# Replacing side chains on a minibinder against a clostridial UPF0102 protein

How can a small helical protein cover an oily patch while accommodating the charges and exposed backbone around it? That is the problem posed by this site on the UPF0102 protein GXW96_12155 from Clostridia, where leucine, methionine and aromatic side chains lie among acidic and basic ones. All structures and binding effects here come from computation, not experiment.

Target sequence, possibly one domain of the protein: MNTRIKGNRGEDIAARYIEQNGGVILARNHCVRGGEVDIIFRQGGDIVFCEVKTRSNQRFGTGAEAVTPAKRKRICRAALDYAYRNKIVDERMRFDIIEIMGGKISHIKNAFEFIAPDGE

Starting binder, 89 residues: DSFDELRRRLIELVRKYDPKSKKFREELRKILESLGRRTPRDFFTSLELSLRVAARLAGAEEEIEEVIKRFREFRERYEKAGYSEEELR

Folding the sequences together gives this model.
Amino acid sequence: MNTRIKGNRGEDIAARYIEQNGGVILARNHCVRGGEVDIIFRQGGDIVFCEVKTRSNQRFGTGAEAVTPAKRKRICRAALDYAYRNKIVDERMRFDIIEIMGGKISHIKNAFEFIAPDGE
Amino acid sequence: DSFDELRRRLIELVRKYDPKSKKFREELRKILESLGRRTPRDFFTSLELSLRVAARLAGAEEEIEEVIKRFREFRERYEKAGYSEEELR
């Protein structure tokens, strides 16, 4: 099975979970040079930049292991671009992680803080 | 006292005052005290993103870097004093 296909299924599962829990999907797979965010959604007045991680085996580690500092910078670069393009200056914003393992969903809210993306 | 109100006060504070001034520091302290022991992580994420977007829209990116640096310095002292909420595992 192609890993891209599994990744798409995980994102679809996460998107449905978000919608079932009162979230509204704003964008999926927002990509810029040097950055990407899997799902961007609104929930409870917040704009949430969400990374989706799919695991097929026993989980090892926590949210910190799932999203490295380098990956956080890439997510933050994409988040800043999205906010800029949409002129978002009066909204609450946060970073979440949704982990999917064996059909179980773990939604880690406020998983990490904004990290200014250093140079190009 | 809402999160939106506090963020708007910070944006206006940045527009109106020199970050090195006593007035800026007093107003910043008041905003942080109003935050209390709530989740500071999402507040600071929202603040830094909002300030950077606003600065880019206004062509003031160099000015905002000094403001953000002061926020981070103040926050570090604030957290060392044990003021922030415990979001640690």

The binder's third helix lies across the target's L80, Y84, V89, M93, F95 and F114, while arginines from its first and fourth helices pair with the target's D90 and E113. Each mutant is compared with the parent, meaning the best design so far. Replacements are always in the binder and come in pairs, so their individual effects can only be inferred.

1. S46I+R56W is predicted to be strongly deleterious. In the parent, binder S46 hydrogen-bonds to the backbone of target M93, and binder R56 rests against target Y84. The mutant has no reliable docked model. Both new side chains are bulky and may crowd the interface.

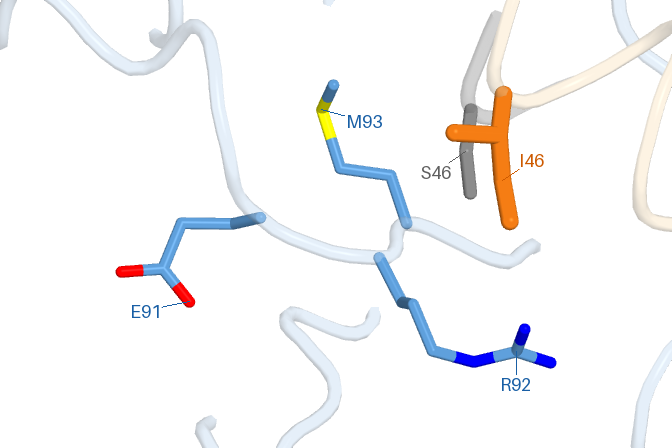
S46I near target E91, R92 and M93, with the old side chain gray, the new one orange and target residues blue. These views use one predicted model apiece and draw its polar contacts as dashes; the text goes by what most predictions agree on, which may be fewer bonds.

2. E48A+R72K ranks worse. Alanine still touches target F114, while lysine gives up a marginal contact with target A116. Elsewhere, binder T45 gains target M93, but binder L49 loses target F95 and binder R7 loses its hydrogen bond to the target's D90 backbone. The cost may lie in these indirect shifts.

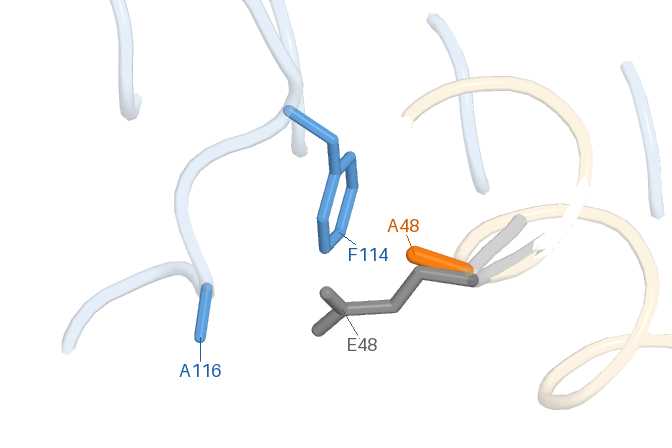
E48A beside target F114 and A116.

3. With V53W+A54S, predicted affinity is far lower. The parent's V53 nestles among target A83, Y84 and V89, and its A54 only grazes V89. No dependable complex emerges, plausibly because an indole ring cannot fit a space that accommodates valine.

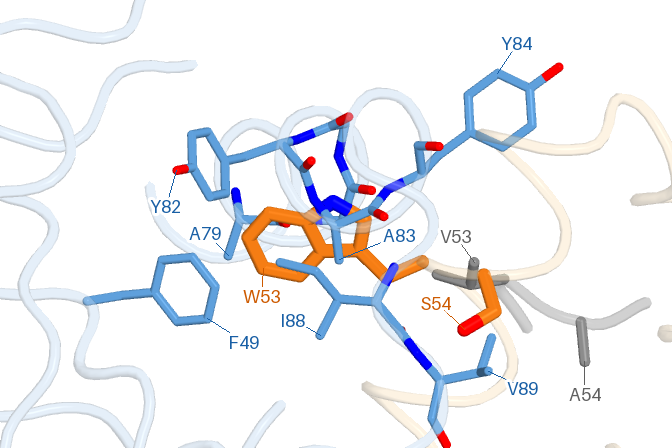
V53W+A54S laid onto the parent's pose, near target A83, Y84 and V89.

4. F3Y+L49S is predicted to diminish binding sharply. Binder F3 has no lasting contact with the target, whereas binder L49 sits amid target L80, M93, F95 and F114. The mutant's placement is uncertain, but serine is the likelier cause, since it offers a small polar group to a nonpolar cluster.

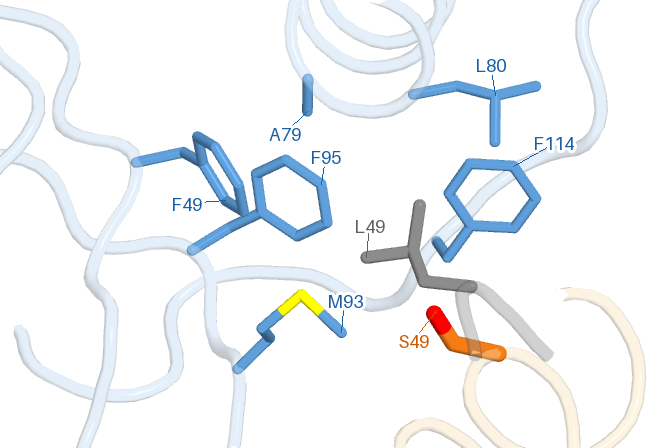
L49S overlaid on the parent's pose, among target L80, M93, F95 and F114.

5. F3E+R52T is predicted to be deleterious. The new glutamate only brushes target R92. The parent's R52 spans target L80 and F114, but threonine reaches just L80. Arginine's long carbon chain can serve as a nonpolar surface, and that reach may be what is missed.

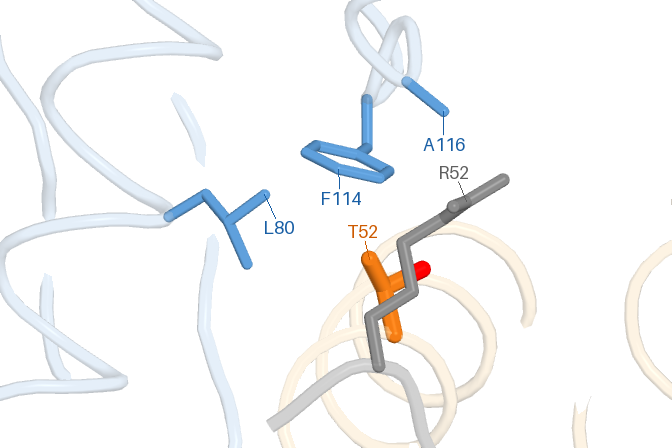
R52T with target L80, F114 and A116.

6. L49Y+L57I ranks much worse. The parent's L49 occupies the nonpolar cluster, and its L57 meets target Y84 and K87. The mutant cannot be placed with confidence. Tyrosine may be too large for the cluster, or its hydroxyl too costly to bury.

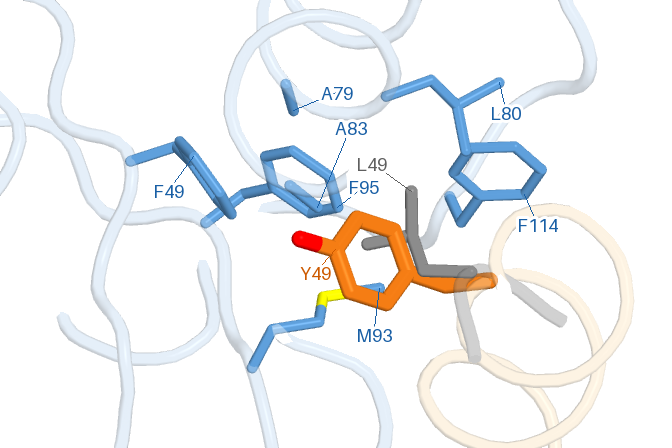
L49Y amid target L80, M93, F95 and F114.

7. E48D+L49I is predicted to be beneficial and becomes the parent. Aspartate keeps the contact with target F114, and isoleucine keeps target M93, F95 and F114 while letting go of L80. Binder T45 gains M93 and binder R7 loses its backbone hydrogen bond, but both shifts also occur in mutant 2. The contacts therefore leave the gain unexplained.

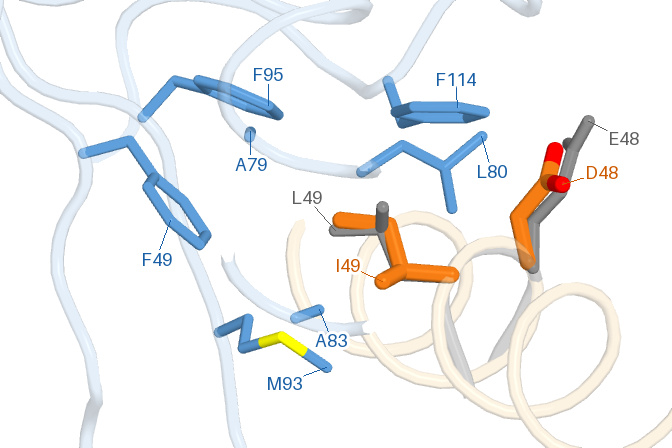
E48D+L49I near target L80, M93, F95 and F114.

8. D42S+F44W is predicted to boost binding, and both replacements are carried forward. In the current parent, binder D42 lies near target D46, so serine probably relieves repulsion between like charges. Tryptophan lies against target E113, which phenylalanine hardly reached. Binder D4 also gains contact with target R92. Either replacement could account for the improvement.

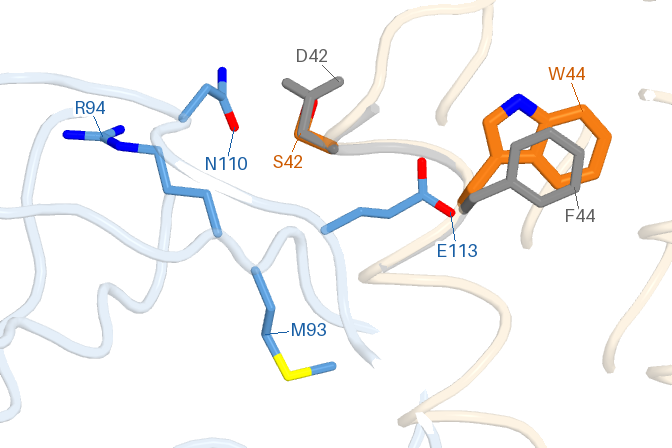
D42S+F44W with target M93, R94, N110 and E113.

9. For S42W+R75H, predicted affinity drops steeply. Tryptophan leans on target R92, where serine only skimmed target M93, R94 and N110. Histidine, shorter than arginine and mostly uncharged, forfeits the salt bridge to target E113. The added contact may not repay that loss, or the bulk may itself be a burden.

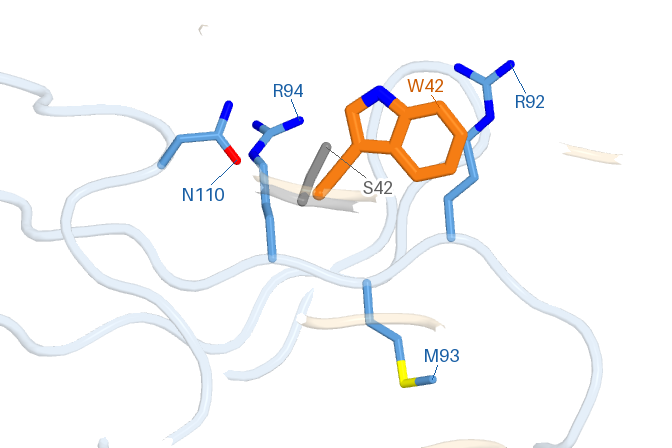
S42W near target R92, M93, R94 and N110.

10. S46Y+L57M is predicted to be highly deleterious. Tyrosine touches target E91 but gives up serine's hydrogen bond to the target's M93 backbone. Methionine retains target K87 and loses Y84. As in mutant 1, a larger residue at position 46 may disrupt a close approach to the target's main chain.

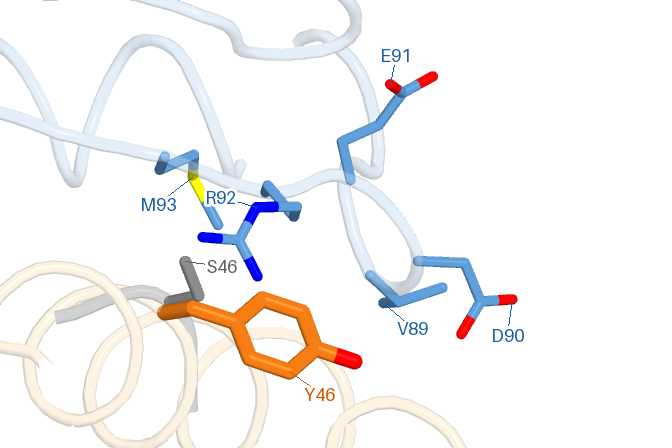
S46Y alongside target E91, R92 and M93.

11. R56I+F71I ranks better and is the new parent. I56 touches target Y84 as arginine did, and neighboring binder V53 gains target I88. A compact nonpolar group may suit the tyrosine ring better than a flexible charged one. Position 71 has no persistent target contact before or after, so any contribution from it is probably indirect.

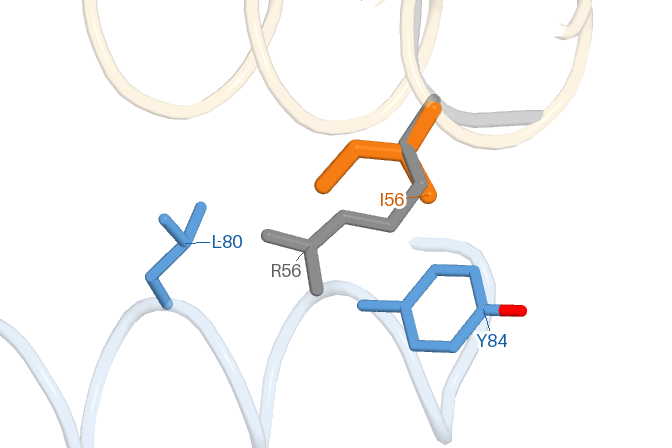
R56I beside target L80 and Y84.

12. S46R+V53W is predicted to diminish binding greatly. It alters the serine bonded to the target's M93 backbone and the valine now surrounded by target A83, Y84, K87, I88 and V89. No trustworthy arrangement results. Together with mutants 1, 3 and 10, this suggests little spare room at these positions.

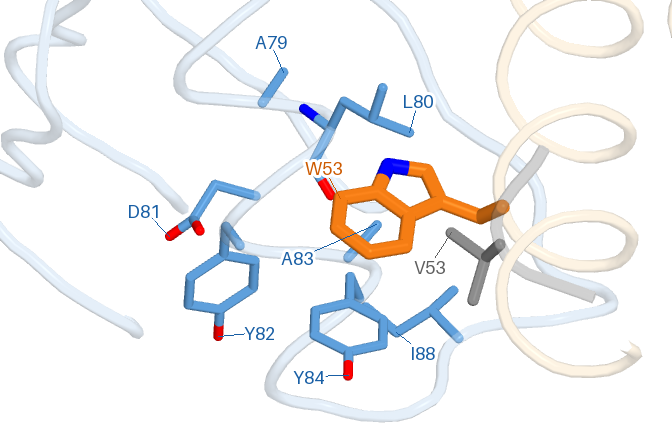
V53W placed on the parent's pose, near target A83, Y84 and I88.

13. Predicted affinity is much lower for S50I+R52W. The parent's S50 sits against target V89, and its R52 lies across target L80 and F114. The mutant finds no convincing binding mode. Nonpolar neighbors might seem to invite these replacements, but a branched chain or rigid ring also needs space.

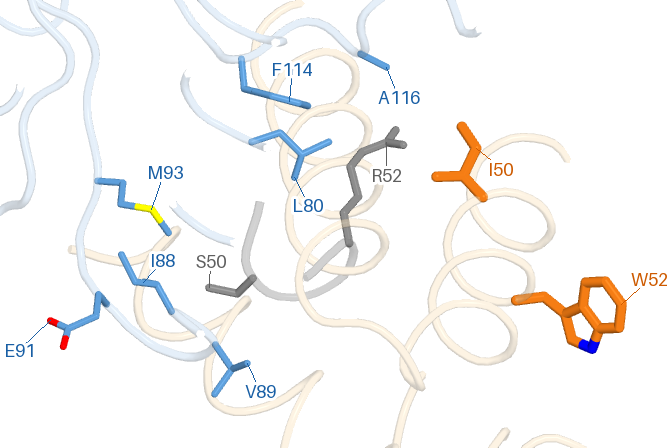
S50I+R52W superimposed on the parent's pose, near target L80, V89 and F114.

14. I49R+L57M ranks far below the parent. Binder I49 contacts target M93 and F114, and binder L57 contacts target Y84 and K87. The mutant's position on the target is unresolved. Burying arginine's charge in the nonpolar cluster is a likely penalty, though L57M also appears in mutant 10 and may share the blame.

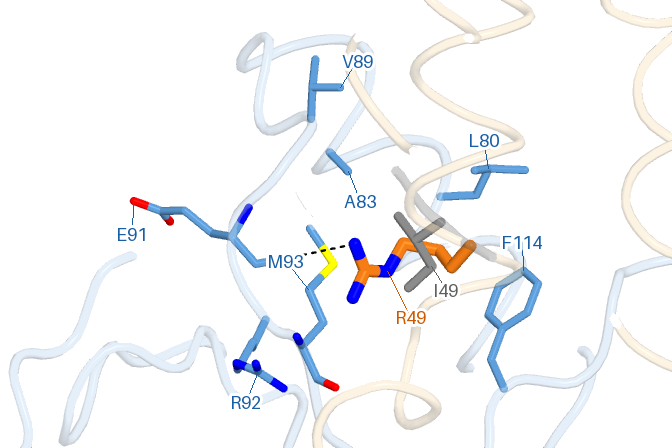
I49R among target L80, M93 and F114.

15. R41I+L57N is predicted to be roughly neutral, and the parent stays. Isoleucine loses arginine's hydrogen bonds to the backbone of target N110 and A111, yet still touches target N110, F112 and E113. Asparagine makes only glancing contact with target Y84 and V89. These positions may be tolerant, or the two effects may cancel.

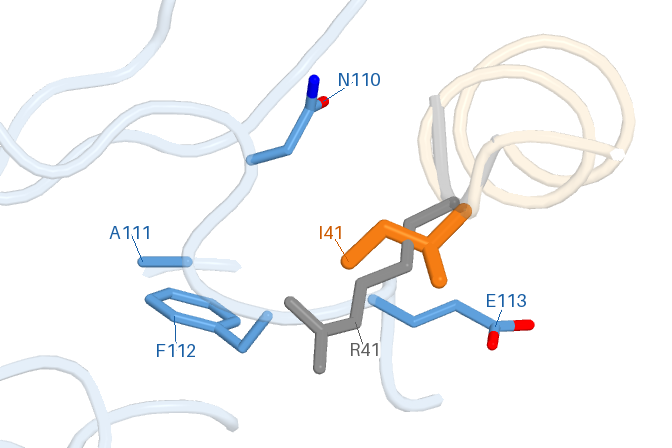
R41I with target N110, A111, F112 and E113.

16. V53I+R75D lowers predicted affinity. Isoleucine reaches target L80 but loses K87 and I88, and binder L57 slips off target Y84. Aspartate abolishes the salt bridge to target E113, although binder R72 takes over the pairing. That substitute may be inadequate, or the extra carbon at position 53 may nudge the helix.

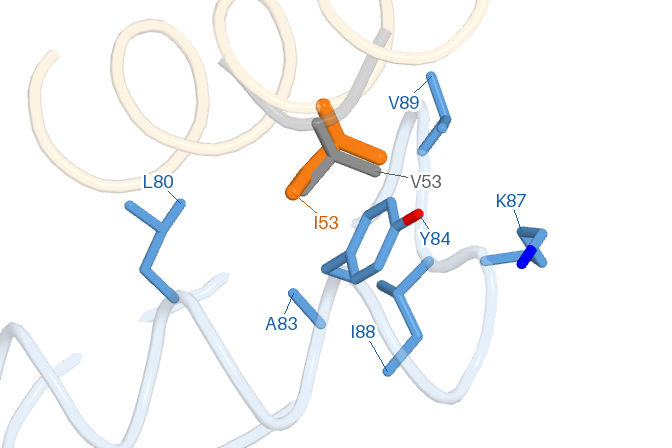
V53I among target L80, A83, Y84, K87, I88 and V89.

17. R8Q+R52A is predicted to be severely deleterious. Uncharged glutamine loses the salt bridge to target D90. Alanine keeps target L80 but, like threonine in mutant 5, falls short of F114. Binder W44 also parts from target E113. Losses of both charge pairing and nonpolar contact probably contribute.

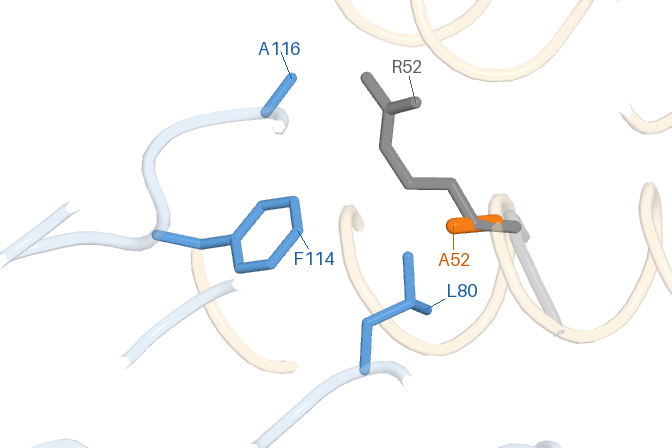
R52A next to target L80, F114 and A116.

The best design overall is mutant 11, carrying D42S+F44W+E48D+L49I+R56I+F71I. It ranks far better than the starting binder, and its interface is predicted with confidence.

Final binder: DSFDELRRRLIELVRKYDPKSKKFREELRKILESLGRRTPRSFWTSLDISLRVAAILAGAEEEIEEVIKRIREFRERYEKAGYSEEELR

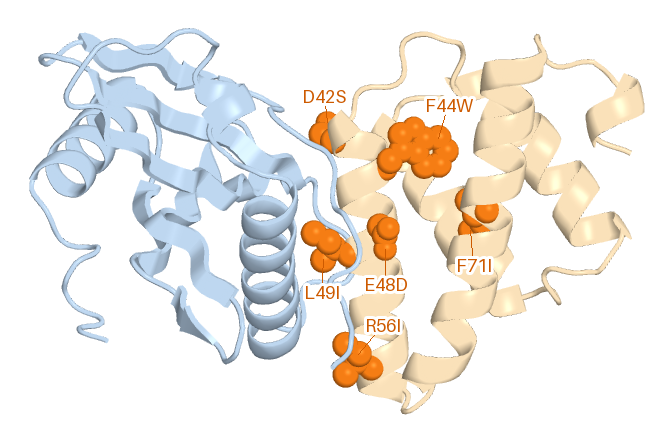
The final complex, with the target pale blue, the binder pale orange and side chains that differ from the start as orange spheres.

For this target, the predictions favor a closely fitting third helix with modest nonpolar side chains. On the binder, that means isoleucine at 49 against target M93 and F114, and valine at 53 with isoleucine at 56 around target Y84. Binder T45 and S46 hydrogen-bond to the backbones of target F114 and M93. Small serines appear to suit positions 42, 46 and 50, while position 52 seems to need arginine's long, flexible reach across target L80 and F114.

At the rim, the models favor keeping the binder's salt bridges: D4 to target R92, R7 and R8 to target D90, and R75 to target E113. Tryptophan is accommodated at 44, also beside E113, and positions 41 and 57 may allow some variation.

Since no replacement is tested alone, the cautions are also inferences. The predictions argue against bulk at 46, 50 and 53, against polar, charged or oversized residues at 49, against shortening R52, and against removing the positive charges at 8 and 75.